# A minibinder for a Jannaschia SixA phosphatase family protein

The starting design is a 67-residue minibinder that rests its first helix, third helix and C-terminal tail against a SixA phosphatase family protein from Jannaschia. Every structure and binding effect here is a prediction from computer-built interfaces, and nothing is measured.

Target sequence: MKLIFLRHAHAKHGGVDFDRPLKRAGHDEAARLGQWLRAQDHVPTRILCSAARRTRETAAALDLPAAEIAYRDDLYGATATKIDTLATPAPGETLMIVAHNPGICEAAHAALRRPPDHLRFAAFPPCACLVVDAADGLPGRCLAFVVPGDF

Starting binder: NSDDDSLSSAEYRERVRRIIKRLYARKEYDKNADSPEEEAKYVEKLRKKFGISERMAKVIKDYFEDI

A model of the two together, with the target as the first chain:
């Protein structure tokens, strides 16, 4: 059982917040992350994705067509408590959650017995990705934490 | 530039987290910077307020882009 916490890639500013699209660089970094996930064998079987445009575009850019994706309004601006409630992988499952700060950052911190040494973990920047081994329950062990530039 | 380079990973993360919590609790963040100039001004404000490097200030700015 694995959990993957993903913050959406870099998005454009302005307009209605729910509808903000990714920047071109955001699409590119999400595509590279998808390649990295496949190469590392961290491919989700199921994705819970905020219904906001920037999170939907991030999930699409990963190019993970075998994953079962559910788009959820209640992940838009979700608290860490809400995310923790949803972060329940089935036996043998790899569950990915795609959401927003502050909730995704706080949920990721709460999911680990120890934070990784990575300097960027504290702030969980756009397209930050945490992979957690949850086989022995939560909080679990960090299998990987990567940000743009690492992939 | 100055003190960031001498921090352990744990110390760096703790300082970043402490600043983020303070800014969030006091609502002293700016998520609506719409231009490179506005972003640069906000980054410089953070640098001066907390005595931190430009690199750390940009990390903190990026945290708040969703809020």
């Amino acid at each position: 059982m694995k959990l993957i916490f993903l913050r959406h890639a870099h998005a454009k500013h302005g307009g209605v917040d729910f509808d903000r699209p990714l920047k071109r660089a955001g699409h590119d970094e999400a595509a590279r992350l998808g390649q990295w996930l496949r190469a590392q064998d961290h491919v989700p079987t199921r994705i819970l994705c905020s219904a906001a445009r920037r999170t939907r575009e991030t999930a699409a850019a990963l190019d993970l067509p075998a994953a079962e994706i559910a788009y959820r309004d209640d992940l838009y601006g979700a608290t860490a408590t809400k995310i923790d409630t949803l972060a329940t992988p089935a036996p043998g499952e790899t569950l990915m959650i795609v959401a927003h700060n502050p909730g995704i950052c706080e949920a990721a911190h709460a999911a680990l017995r120890r934070p990784p040494d990575h300097l960027r973990f504290a702030a969980f920047p756009p397209c930050a990705c945490l992979v957690v081994d949850a086989a022995d329950g939560l909080p679990g062990r960090c299998l990987a934490f990567v940000v743009p530039g690492d992939f | 530039n100055s003190d960031d380079d001498s921090l352990s990973s744990a110390e760096y993360r703790e300082r970043v987290r402490r600043i983020i919590k303070r800014l969030y609790a006091r609502k002293e963040y700016d998520k609506n910077a719409d231009s490179p100039e506005e972003e640069a001004k906000y980054v410089e404000k953070l640098r001066k307020k907390f005595g931190i490097s430009e690199r750390m200030a940009k990390v903190i700015k990026d945290y708040f882009e969703d809020i």

On binder helix 1, Y12, V16, I20 and Y24 lie against target L119, A122, A123 and P102, respectively, while R17 forms a salt bridge with target E106. From helix 3, Y63 nestles among target N101, P102, C105 and A123. In the tail, D66 pairs with target R7, R20 and R54. This design is the first lead.

## D66G

Is D66G expected to strengthen or weaken the complex?

Prediction: It strengthens it, and this candidate becomes the current lead.

The tail gives up its salt bridges to target R7, R20 and R54, leaving glycine with a backbone hydrogen bond to R20. Meanwhile, binder E65 gains bonds to target R7 and K23, and binder N32 to target H13. A more flexible tail may let these neighbors settle better.

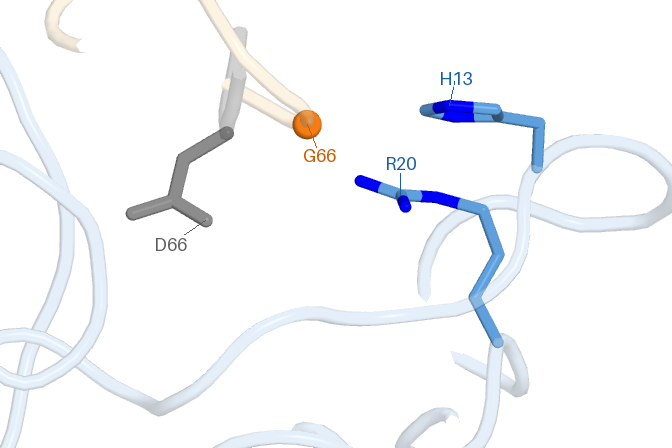
D66G near target H13 and R20, with the old binder overlaid on the new pose, the old side chain gray, the new residue orange and target residues blue. Throughout, dashed lines are the polar contacts of just the one model drawn; a bond that most other predictions lack is treated as absent in the text.

## D34W, Y63F, G66W and I67Y

Should this candidate bind less or more avidly than the current lead?

Prediction: Less avidly, so the lead stays.

Binder loop residue 34 loses its salt bridge to target K23, and the bonds just gained by N32 and E65 disappear. F63 keeps tyrosine's packing, while the large rings of W66 and Y67 add no steady packing. No single mutation can be blamed.

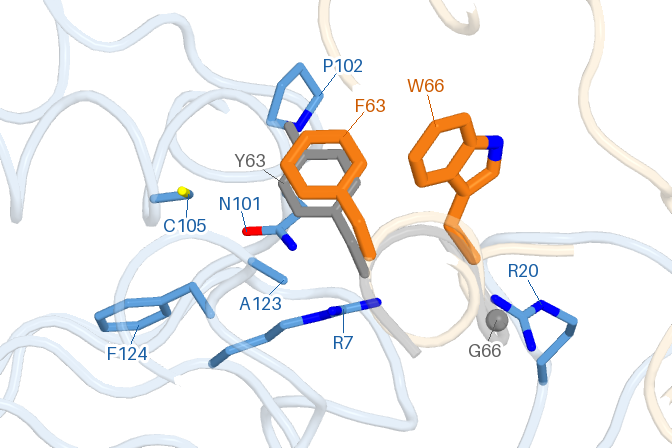
Y63F and G66W with target R7, R20, N101, P102, C105 and A123.

## A33I

How does A33I affect modelled binding?

Prediction: It doesn't, really, and the mutation is set aside.

Alanine in this binder loop only grazes target H13. Isoleucine hydrogen-bonds to it through the backbone, so the larger side chain seems to contribute little.

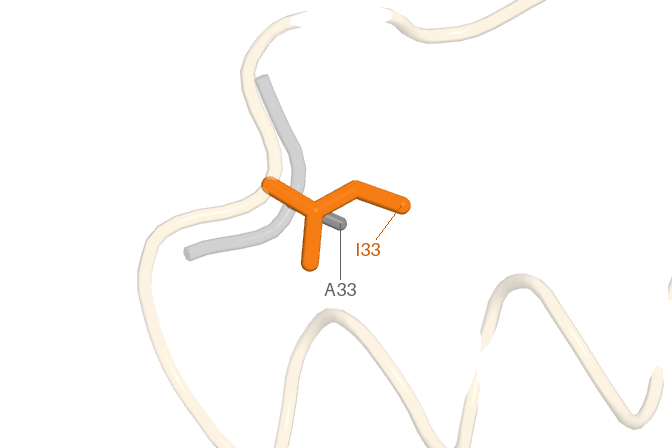
A33I, with no target residue near enough to draw.

## I20L, K31L, Y63G and I67S

Does this candidate sort as a stronger binder, a weaker binder or no change?

Prediction: A weaker binder, and it is dropped.

Glycine at binder position 63 keeps the backbone bonds but loses all the ring's packing, and S67 no longer rests on target N101. L20 still meets target A123, L31 makes no lasting contact, and the salt bridges to target K23 vanish. The missing ring is a plausible cause, though it is not isolated here.

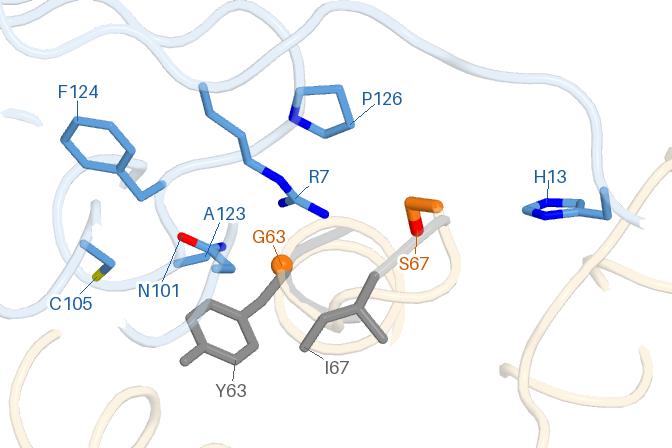
Y63G and I67S with target R7, H13, N101, C105 and A123.

## E65N

In which direction does E65N move computed binding, if any?

Prediction: Upward, and E65N joins D66G in the lead.

This tail residue keeps its backbone bond to target R7 but sheds a salt bridge to K23 and packing against H10 and P126. Those losses do not explain the gain. A shorter, neutral side chain may simply be easier to accommodate.

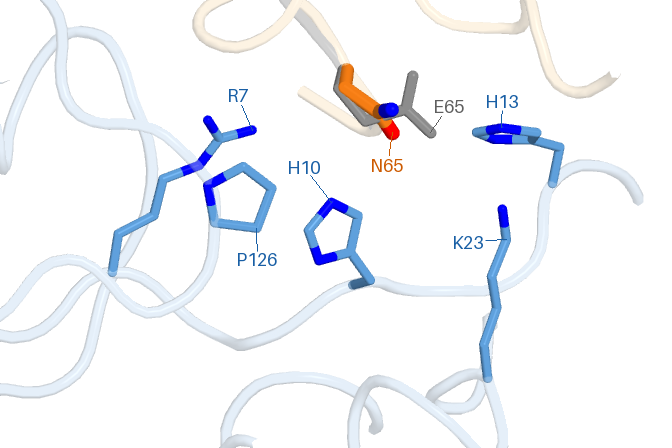
E65N with target R7, H10, H13, K23 and P126.

## N65Y

Is N65Y tolerated without loss of predicted affinity?

Prediction: No, much affinity is lost, so asparagine stays.

Tyrosine keeps the bond to target R7, adds packing on H10 and H13, and hydrogen-bonds to A11 and K23. Elsewhere, binder R55 leaves target L119. Extra contacts are no guarantee: together with E65N, this suggests that the position prefers a compact residue.

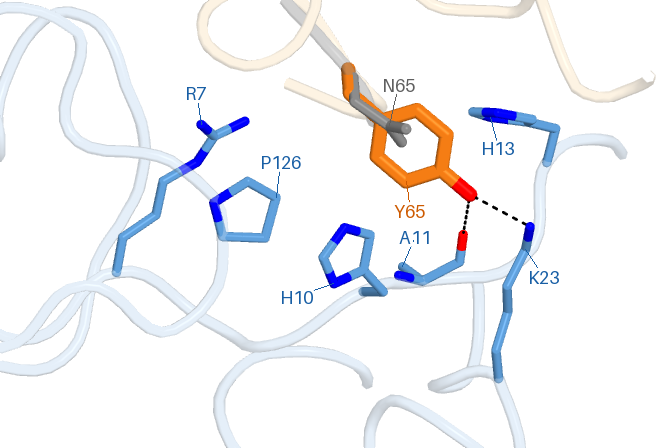
N65Y with target R7, H10, A11, H13 and K23.

## I67M

Does I67M strengthen or weaken the modelled complex?

Prediction: It does neither, and the lead is unchanged.

Like isoleucine, methionine at the binder's C-terminus lies against target N101. Its backbone adds hydrogen bonds to target H8, R54 and H100, but these bring no clear benefit.

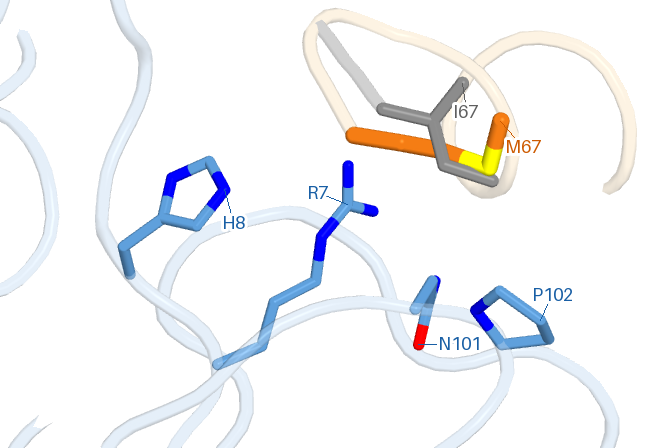
I67M with target R7, H8, N101 and P102.

## R17L

Would the R17L candidate bind less or more avidly than the current lead?

Prediction: Less avidly, so arginine is kept.

Leucine on binder helix 1 still touches target H109, but it cannot reproduce arginine's hydrogen bond to that residue or the salt bridge to target E106. This patch appears to need a polar, positive partner.

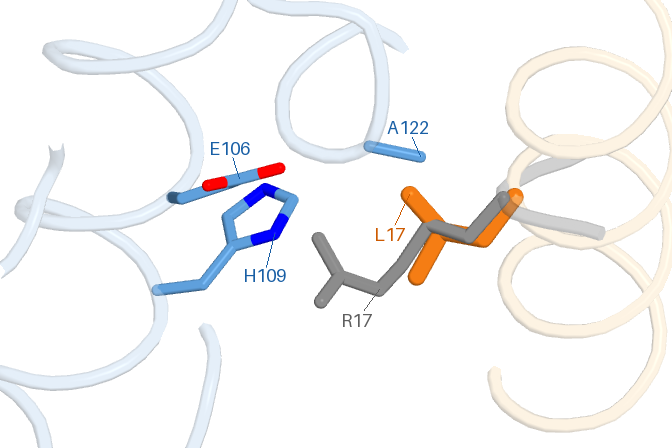
R17L with target E106, H109 and A122.

## V59I

What does V59I do to predicted binding?

Prediction: Very little, and it is not adopted.

Valine on binder helix 3 only brushes target L119, R120 and A123. The longer isoleucine reaches L119 and R120 properly, but the added packing seems too modest to matter alone.

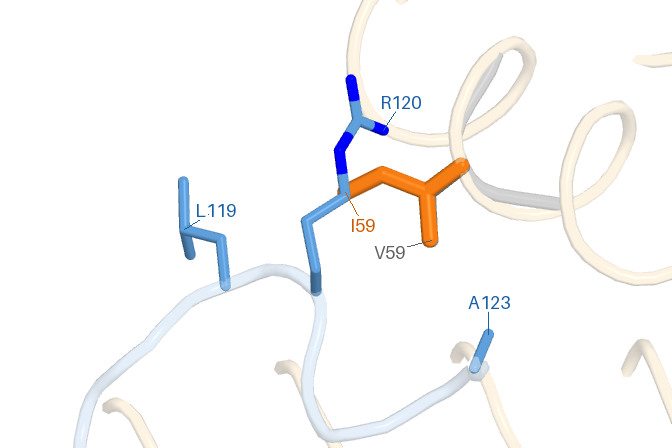
V59I with target L119, R120 and A123.

## A25S

Which bin fits A25S: stronger, weaker or no change?

Prediction: No change, so the lead stands.

Neither alanine nor serine at this spot on binder helix 1 makes lasting contact with the target, so the new hydroxyl has no partner there.

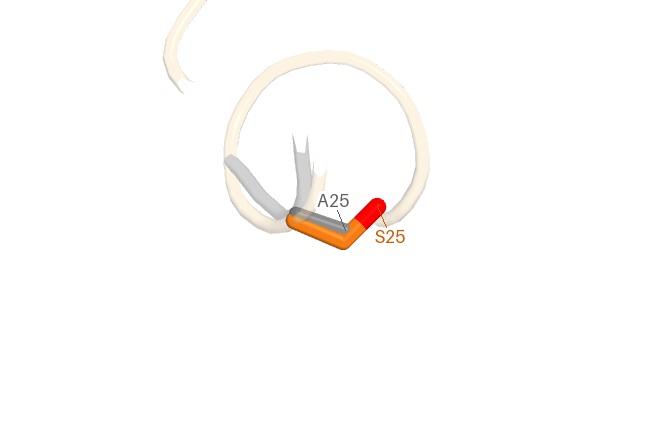
A25S, with no target residue within drawing range.

## Y12E and R13T

Which way, if either, does this pair shift modelled binding?

Prediction: Downward, and both mutations are discarded.

On binder helix 1, glutamate hardly reaches target L119, which tyrosine covers. Threonine keeps arginine's contact with target A122 but loses P115. Reduced cover of this nonpolar patch probably matters, although the two effects cannot be separated.

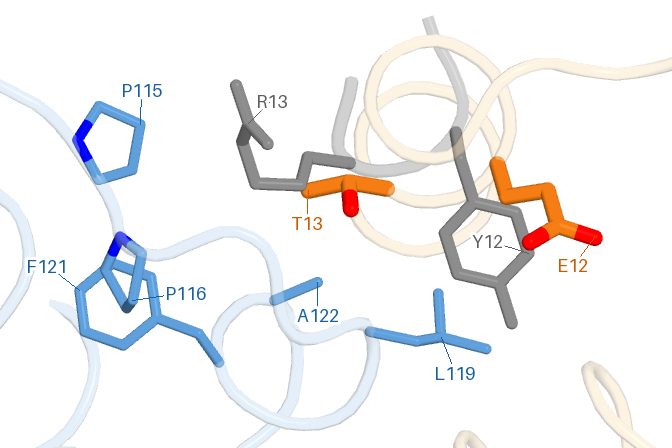
Y12E and R13T with target P115, P116, L119 and A122.

## Y12F, A33I, V59I and I67M

Are these mutations tolerated together without loss of computed affinity?

Prediction: Yes, and affinity even improves. All four enter the lead.

Binder F12 keeps a ring on target L119, I59 leans on R120, and I33 and M67 make the backbone bonds seen earlier. Binder S9 and R13 also gain hydrogen bonds to the backbone of target loop P116–D117. Three of the mutations are neutral individually, but Y12F is never tried alone, so the gain could come from it or from the combination.

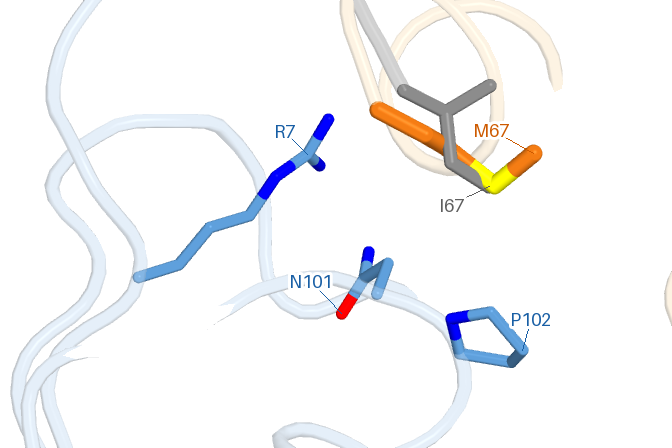
I67M, one mutation of this set, with target R7, N101 and P102.

## D62R

Is D62R likely to strengthen or weaken the complex?

Prediction: It weakens it greatly, and aspartate stays.

Arginine on binder helix 3 preserves the backbone bond to target R7 but loses contact with P125. It also brings a positive charge close to target R120, making repulsion a likely cause.

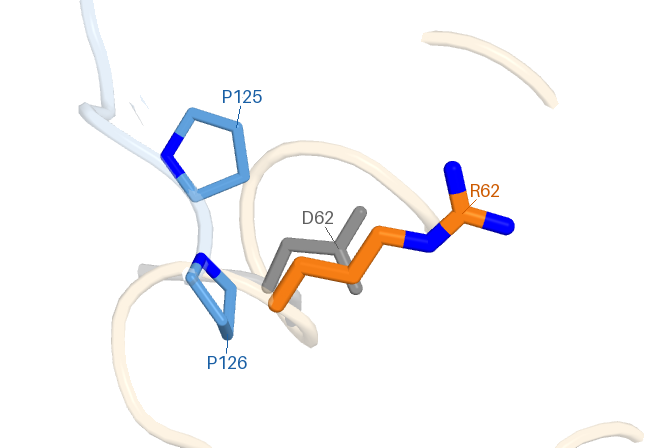
D62R with target P125 and P126.

## Y63W

Is the Y63W candidate expected to bind less or more avidly than the current lead?

Prediction: Far less avidly, so tyrosine remains.

Tryptophan keeps the backbone bonds and most of the packing, exchanging target C105 for F124. That small change hardly explains so large a loss, but the bigger ring system may fit this pocket poorly.

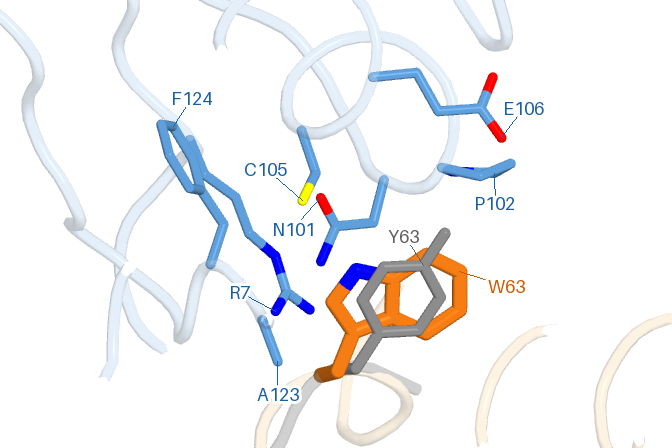
Y63W with target N101, P102, C105, A123 and F124.

## D62W

How is modelled binding affected by D62W?

Prediction: Hardly at all, and the lead keeps D62.

Tryptophan retains the backbone bond to target R7 and trades P125 for H10 and P126. Since a bulky, neutral residue is tolerated, arginine's problem here is more likely charge than size.

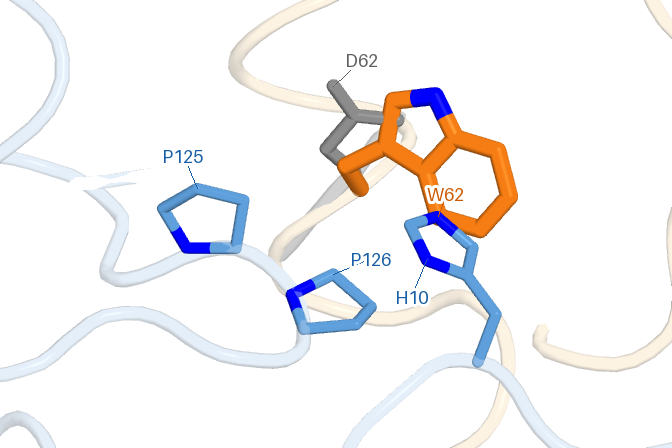
D62W with target H10, P125 and P126.

## V16A and K21F

Does this pair belong under stronger binder, weaker binder or no change?

Prediction: Stronger binder, and both mutations are carried forward.

On binder helix 1, alanine largely withdraws from target A122, while phenylalanine lies against target E106, where lysine has no steady contact. Binder R17 gains a hydrogen bond to the A122 backbone, and Y63 gains one to E106. The helix may seat better, but neither mutation can be credited alone.

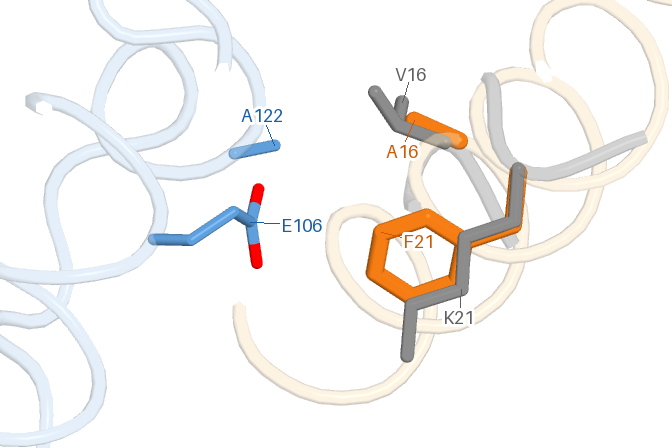
V16A and K21F with target E106 and A122.

## Y63D

What is the direction of any predicted binding change with Y63D?

Prediction: Steeply downward, and the mutation is rejected.

Binder Y63 sits against target P102, C105 and A123 and hydrogen-bonds to E106. With aspartate, no reliable bound arrangement emerges, so its contacts are unknown. A short, charged side chain is probably a poor match for this largely nonpolar pocket.

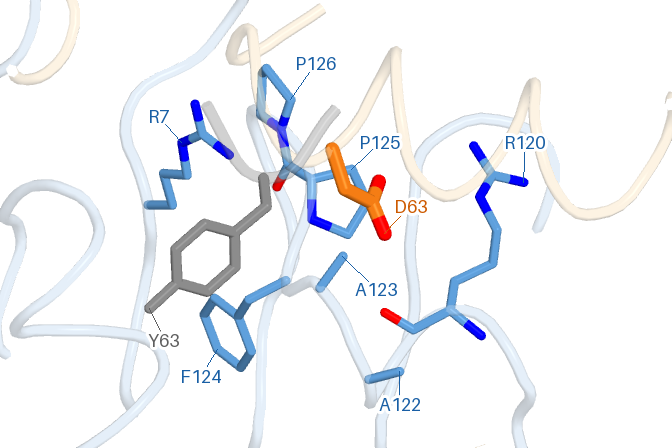
Y63D overlaid on the earlier design's pose, with target R7, R120, A122, A123 and F124.

## The resulting design

The best design carries Y12F, V16A, K21F, A33I, V59I, E65N, D66G and I67M. It is predicted to bind far better than the starting design, with a confidently modelled interface.

Final binder: NSDDDSLSSAEFRERARRIIFRLYARKEYDKNIDSPEEEAKYVEKLRKKFGISERMAKIIKDYFNGM

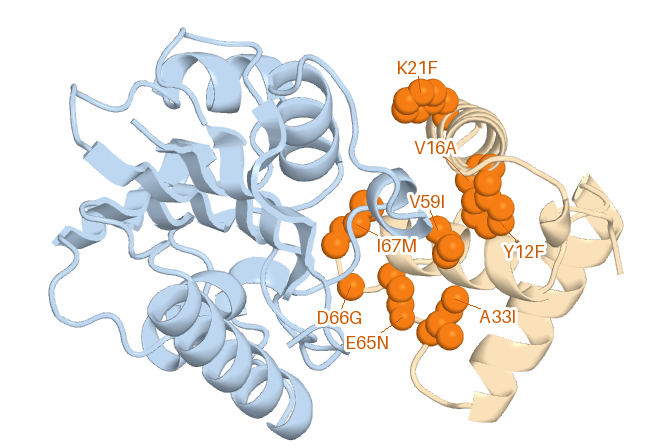
The final complex, with the target pale blue, the binder pale orange and side chains that differ from the start as orange spheres.

## What does this target want from a binder?

The predictions favor tyrosine at binder position 63, against target P102, C105 and A123, and arginine at 17, facing target E106 and H109. The rest of helix 1 does best with a ring at 12 over target L119, arginine at 13 beside target P115–P116, and alanine at 16 paired with phenylalanine at 21, though these preferences come from combined mutations.

In the tail, they favor compact, neutral N65 and G66, with the backbone hydrogen-bonding to the target's arginines. Binder positions 25, 33, 59 and 67 tolerate the single substitutions tried. The changes to avoid are tryptophan or aspartate at 63, tyrosine at 65, leucine at 17, and a positive charge at 62 near target R120.